A binder for this site on ribosome-binding factor A from Verrucomicrobiota faces a mixed surface: greasy helix and strand side chains lie among charged ones, and covering the first must not leave the second stranded without water or a partner. All structures and outcomes here are computed, with no measured affinity behind them.

Target sequence: MQSLRHQRVRELIKRESGDLLRSHLPLESFGLVSVHEVFVSGDLKHAKVLLGHVGKVEQRSKAEGYLQQHRGTLQQEMSHRVQLKYSPLVRFTFDDSIAMGNNVLDIIEEIEQSGDLET

Starting binder, a 73-residue minibinder: SEAIEELLEVARKNNLSEDEMAFLQFLLRENSGIITDPILRKIIRVARKMDNPFEILEAINILFQRFAERISQ

Predicted complex (target, then binder):
């Protein structure tokens, strides 16, 4: 059971991460980068932000490179946006869940095999 | 254009965020050269079977890529 403070910090990081990444990663260049989940340590000093991506494979690679290259700047901006007594260290990681992608592909293949495919 | 409005309504009913809606509209613009009513109806049918905004957008993105590839052949 997490405290109301812990829950509020998680929600704040989720909102501010989304806004921050939108300003750094324009949709036209990087595809859609969205915040799926935020995990905050019990002492509120560390946060992991899980990201999703929709777009081209090269856009995902470009986004990963950007986040790695600008890690310090992103941390600094997050610290300003999340005005807590101790600013948490924030790590951005893309979600590699294969199950999510397989479900979408399975549904598409089911519909295509039913003979409803047209060009 | 009624099919485009229907797709946008599916997105609204599934609570796509402002960024997610902007991305959907970006995909529609980028693929405007291949959009036909049959293609949109296929996309709508697939989108309605998805469980959340991320899956909807991923499916739409995949379908546009596949249709663009088939048309270019």
């Amino acid at each position: 059971m997490q405290s109301l403070r812990h829950q509020r910090v998680r929600e704040l990081i989720k909102r501010e991460s989304g806004d921050l990444l939108r300003s750094h990663l324009p949709l036209e260049s990087f595809g859609l980068v969205s915040v799926h989940e935020v995990f905050v340590s019990g002492d509120l000093k560390h946060a992991k932000v899980l990201l999703g991506h929709v777009g081209k494979v090269e856009q995902r690679s470009k986004a990963e490179g950007y986040l790695q290259q600008h890690r310090g700047t992103l941390q600094q901006e997050m610290s300003h946006r999340v005005q807590l007594k101790y600013s948490p260290l924030v790590r951005f990681t893309f979600d590699d869940s294969i199950a999510m992608g397989n479900n979408v592909l399975d549904i598409i293949e089911e519909i295509e095999q039913s003979g409803d495919l047209e060009t | 254009s009624e099919a485009i409005e229907e797709l946008l309504e599916v997105a609204r009913k599934n609570n796509l965020s402002e960024d997610e809606m902007a991305f959907l509209q970006f995909l529609l613009r980028e693929n405007s050269g291949i959009i036909t009513d049959p293609i949109l109806r296929k996309i709508i049918r697939v989108a309605r079977k998805m469980d959340n905004p991320f899956e909807i957008l991923e499916a739409i993105n995949i379908l546009f890529q596949r249709f663009a590839e088939r048309i270019s052949q």

Each variant is built on the reference, the best design so far, and compared with it. Mutations are always in the binder, and target residues are marked as such.

What happens with F23L, L57F and A59Q together? F23 in helix 2 packs against target L27, G31, L32 and V54. In helix 4, L57 touches target V54, and A59 grazes target V104 and I108.

Result: The calculation strongly disfavors the variant and finds no reliable binding mode. Removing a well-packed ring or enlarging either helix 4 residue could be responsible. The starting design remains the reference.

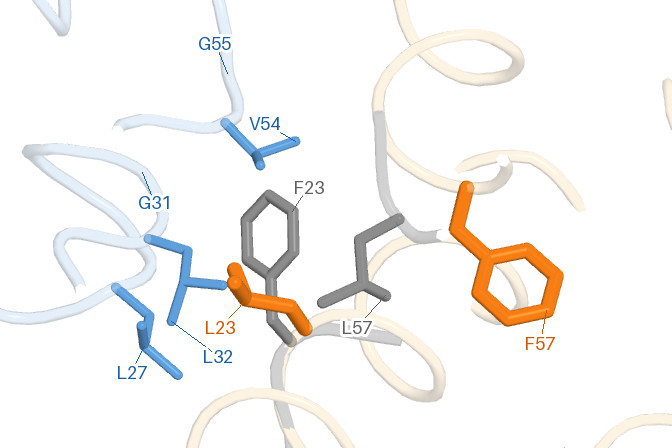
F23L and L57F, overlaid on the earlier pose near target L27, L32 and V54, with old side chains gray, new ones orange and target residues blue. Throughout, dashed lines are the polar contacts of just the one model drawn; the description keeps to bonds found in a majority of the models.

What does M50Y do? This loop methionine lies against target V104 and I107.

Result: It is predicted to impair binding and is dropped. Y50 keeps target I107, meets N103 and hydrogen-bonds to E110, but leaves V104, while binder K49 loses its nonpolar contacts. The rigid ring probably fits this patch poorly.

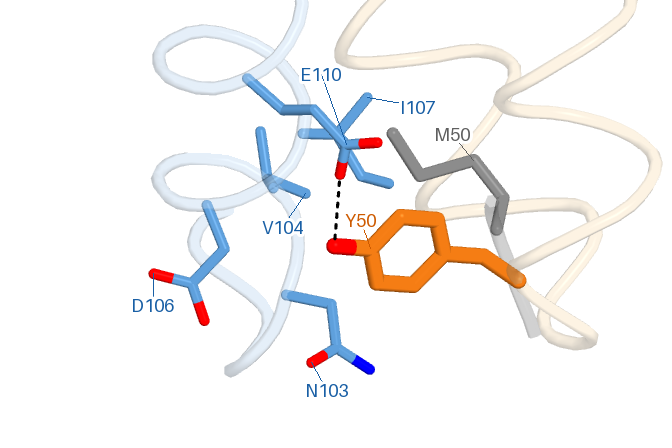
M50Y with target N103, V104, I107 and E110.

How do K49R, E55A and E58D fare? K49 in helix 3 rests on target I107 and I111. In helix 4, E55 hydrogen-bonds to target N103 and touches V104, while E58 skims target V54, G101 and V104.

Result: Predicted binding is about the same, so the reference stays. R49 trades target I111 for a salt bridge to E110, A55 loses the hydrogen bond, and D58 remains peripheral. Gains and losses may cancel.

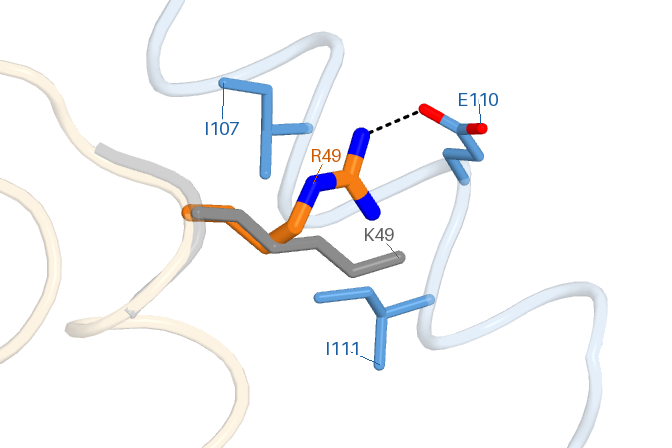
K49R with target I107, E110 and I111.

What follows from P38S, V46T and A59Y? In helix 3, P38 has no lasting target contact and V46 packs against target I111. A59 sits lightly against target V104 and I108.

Result: This set is predicted to destabilize the complex severely and is discarded. The binder shifts: T46 meets target N103, Y59 lies on target N103, V104 and I107, and binder D19 loses its salt bridge to target R22. S38 makes no steady contact. Tyrosine's bulk may force the move, though it is not tested alone.

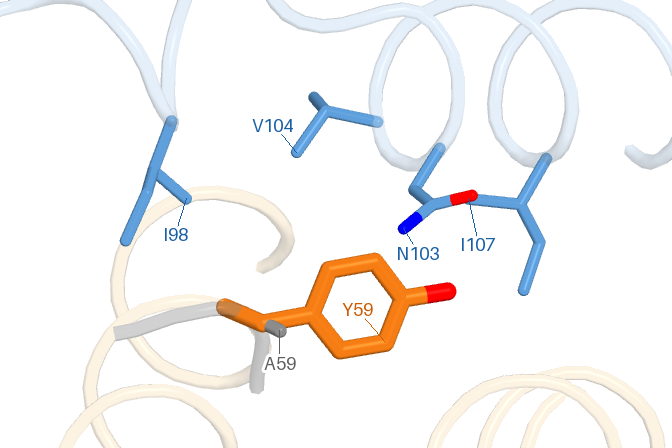
A59Y near target N103, V104 and I107, with the old binder overlaid on the new pose.

What about I62Y? This helix 4 isoleucine contacts target L105 and I108.

Result: The calculation shows no real preference, and I62 stays. Y62 covers the same residues, suggesting room for either hydrophobic shape. Elsewhere, binder V46 gains target I108 and binder R70 loses its salt bridge to target E112.

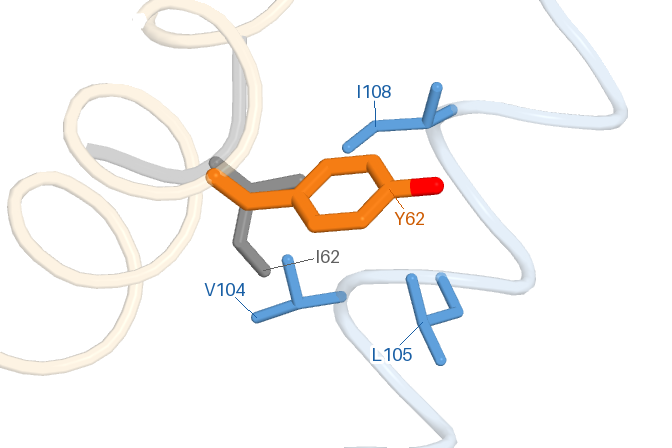
I62Y with target V104, L105 and I108.

What is the effect of E20T? E20 in helix 2 only brushes target L32.

Result: The mutation is expected to hurt badly, leaving no dependable pose, and is rejected. So faint a contact does not explain this. Threonine's weaker tendency to form helices is one possibility.

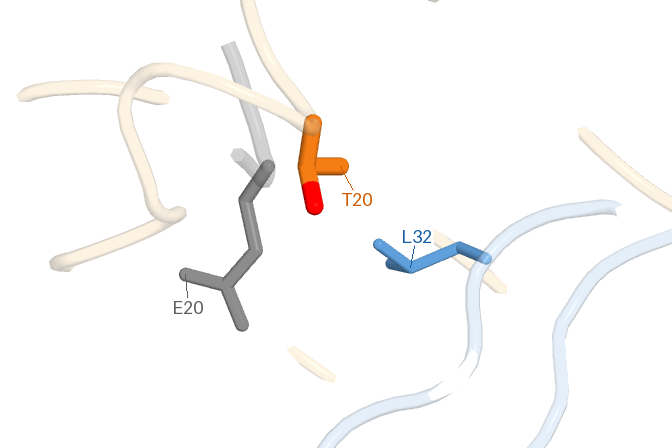
E20T beside target L32, overlaid on the earlier pose.

How does the binder respond to F23L, A59V and R70T? F23 covers target L27, G31, L32 and V54, A59 grazes target V104 and I108, and R70 in helix 4 pairs with target E112.

Result: Strongly disfavored by the calculation, this variant has no convincing placement and is set aside. Like the first, it changes both F23 and A59, so their effects remain entangled.

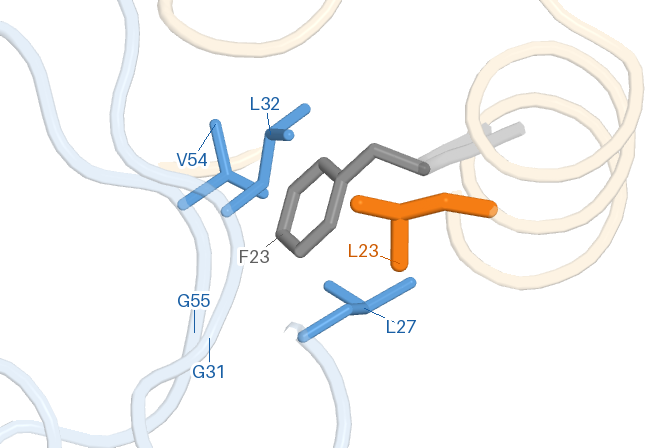
F23L with target L27, G31, L32 and V54.

What does F26Y bring? F26 in helix 2 lies against target E28.

Result: It is predicted to improve binding and becomes the reference. Y26 keeps that contact and hydrogen-bonds to target Q59, while binder R29 gains a salt bridge to target E28. The hydroxyl probably suits this polar edge, adding a partner without sacrificing the ring.

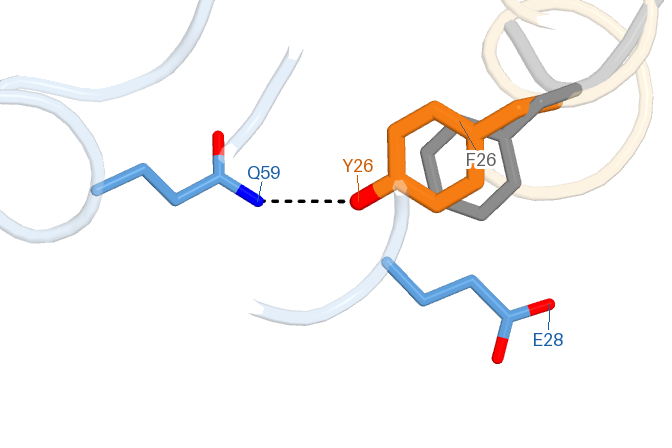
F26Y with target E28 and Q59.

Where do E20P, R45K and F54Y lead? E20 brushes target L32, and R45 in helix 3 touches target D116 and hydrogen-bonds to its backbone. F54 in helix 4 nestles among target H36, G52, H53, V54 and M100.

Result: The trio is predicted to impair binding greatly and is not kept. P20 still brushes target L32, and K45 forms a salt bridge with target D116. Y54 moves toward target L32 and S34, keeping only H36 of its old partners. A displaced ring or a helix strained by proline could each be the cause.

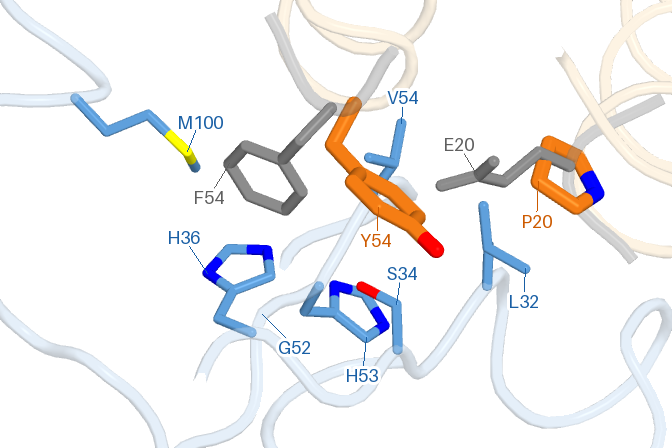
F54Y and E20P near target L32, S34, H36, V54 and M100.

What comes of L57T? L57 packs against target V54.

Result: The calculation disfavors it, so leucine stays. T57 still reaches target V54, but binder Y26 loses its hydrogen bond to target Q59. A shorter, more polar side chain probably covers the valine less well.

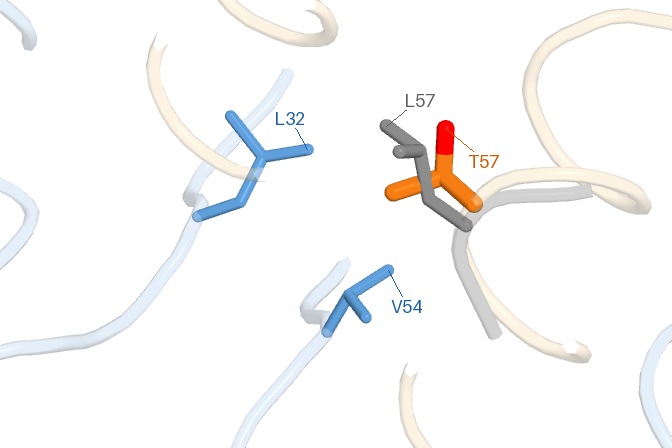
L57T with target L32 and V54.

What does A59I do alone? The alanine makes only glancing contact with target V104 and I108.

Result: A large destabilization of the complex is predicted, and A59 stays. I59 packs against target V104 and I107, but binder K42, R45 and K49 lose packing on target L117, D116 and I107, respectively. The added bulk seems to wedge the partners apart.

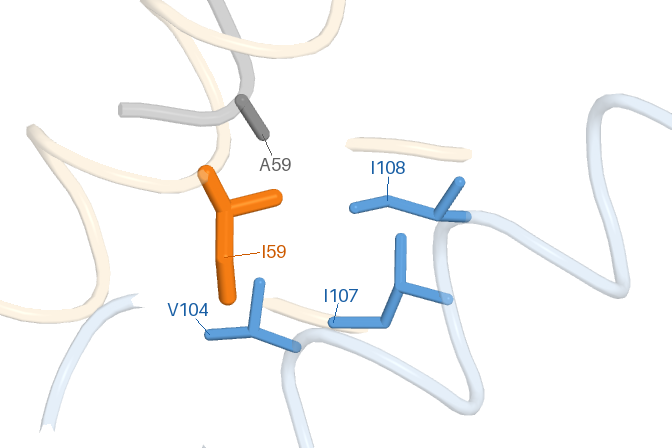
A59I with target V104, I107 and I108.

How do K49M, E55D and R70M compare? K49 lies on target I107 and I111, E55 touches target V104, and R70 now just skims target T119.

Result: They are expected neither to help nor to hurt, and the reference holds. M49 and D55 keep the same partners, and M70 grazes target L117. Position 49 apparently packs through its carbon chain, which methionine also supplies.

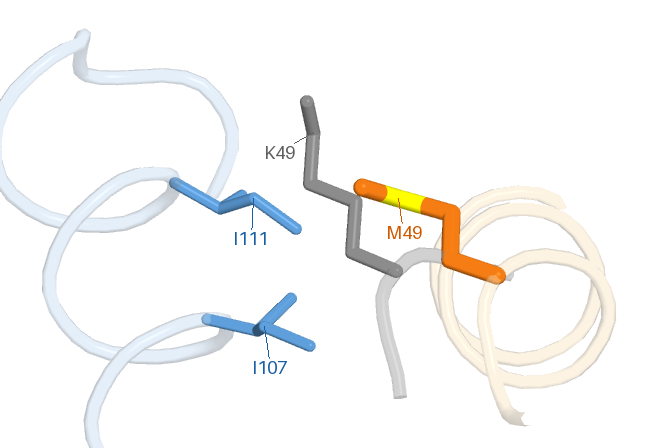
K49M with target I107 and I111.

What changes with K42F, K49R and M50A? K42 in helix 3 touches target L117 and E118, hydrogen-bonding to the latter's backbone. K49 rests on target I107 and I111, and M50 on target V104 and I107.

Result: Predicted binding hardly moves, so none is adopted. F42 packs against target I111, E112 and L117, and R49 adds a salt bridge to target E110. However, A50 barely reaches target I107, and binder R66 loses its salt bridge to target E112. The new contacts may simply offset the lost ones.

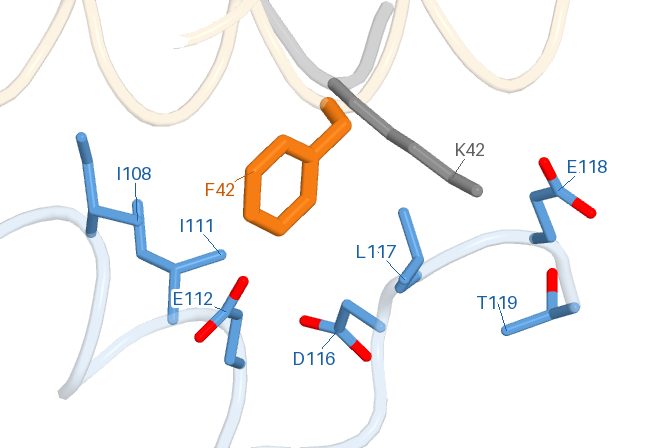
K42F with target I111, E112, L117 and E118.

What happens with A59L? Again the mutated alanine lies beside target V104 and I108.

Result: Leucine is expected to hurt severely, yields no trustworthy pose and is rejected. Every larger residue tried here belongs to a much poorer variant, so the alanine's light contact probably reflects a lack of space.

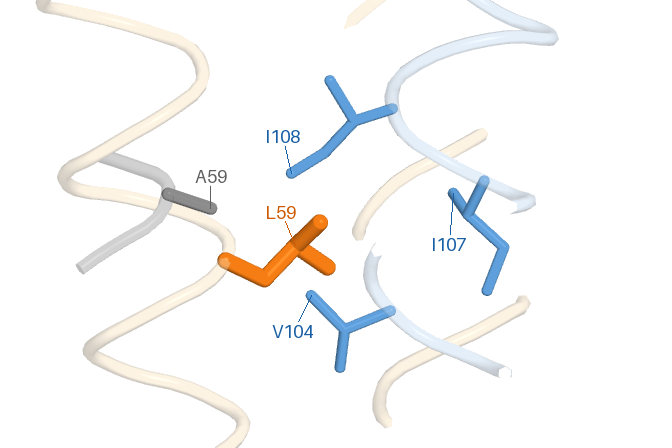
A59L with target V104, I107 and I108.

What do A59K, N61F and L63F do together? All sit in helix 4. A59 grazes target V104 and I108, N61 touches target V54 and G55 and hydrogen-bonds to the G55 backbone, and L63 contacts target I108.

Result: The calculation strongly disfavors them and cannot place the binder reliably, so the reference stands. Crowding at position 59 could suffice, leaving the two phenylalanines unjudged.

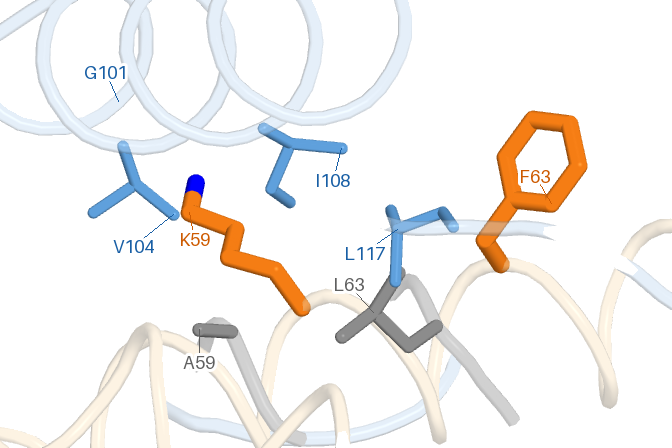
L63F and A59K near target V104, I108 and L117, overlaid on the earlier pose.

How do N31Y, D51P and N61S fare? N31 in helix 2 and D51 in a loop have no lasting target contact. N61 lies on target V54 and G55, hydrogen-bonded to the glycine's backbone.

Result: The combination is predicted to stabilize the complex and becomes the reference. Y31 grazes target K56, P51 makes no steady contact, and S61 only skims target V54 and G55. These contacts do not explain the gain. Proline may stiffen the loop, but no single mutation can be credited.

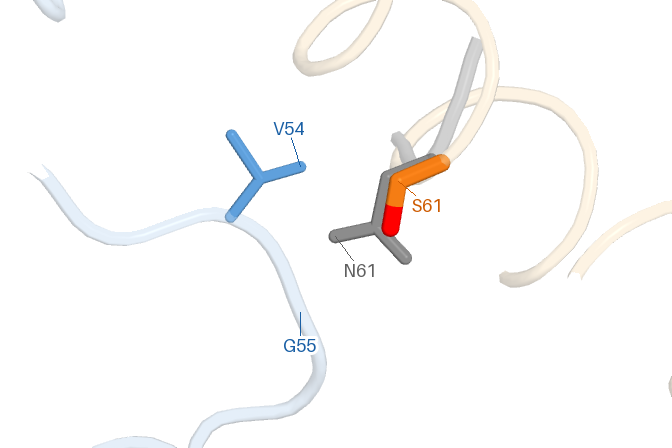
N61S with target V54 and G55.

This last variant is the best overall. It carries F26Y, N31Y, D51P and N61S, has a confidently modelled interface, and is strongly favored over the start by the calculation.

Final binder: SEAIEELLEVARKNNLSEDEMAFLQYLLREYSGIITDPILRKIIRVARKMPNPFEILEAISILFQRFAERISQ

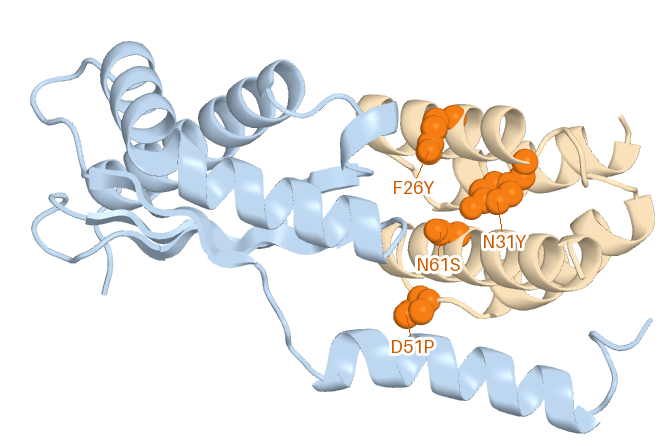
The final complex, with the target pale blue, the binder pale orange and side chains that differ from the start as orange spheres.

For this target, the predictions favor a hydrophobic core with polar partners around it. Binder F23 and F54, with L57 alongside, cover the region around target V54, although neither phenylalanine is mutated alone. Binder V46, M50, I62 and L63 supply nonpolar side chains for the target helix running from V104 to I111. Position 62 also accepts tyrosine, and position 49 appears content with a long chain, charged or not.

At the rim, the predictions favor tyrosine at binder position 26, within reach of target Q59. Binder D19, R29, E30 and R66 offer opposite charges to target R22, E28, K56 and E112, respectively. Y31, P51 and S61 are supported only as a set.

Above all, the predictions favor keeping binder position 59 as small as alanine. They also argue against tyrosine at 50 and threonine at 20 or 57, and show that an added hydrogen bond or salt bridge need not improve a design when packing is lost in exchange.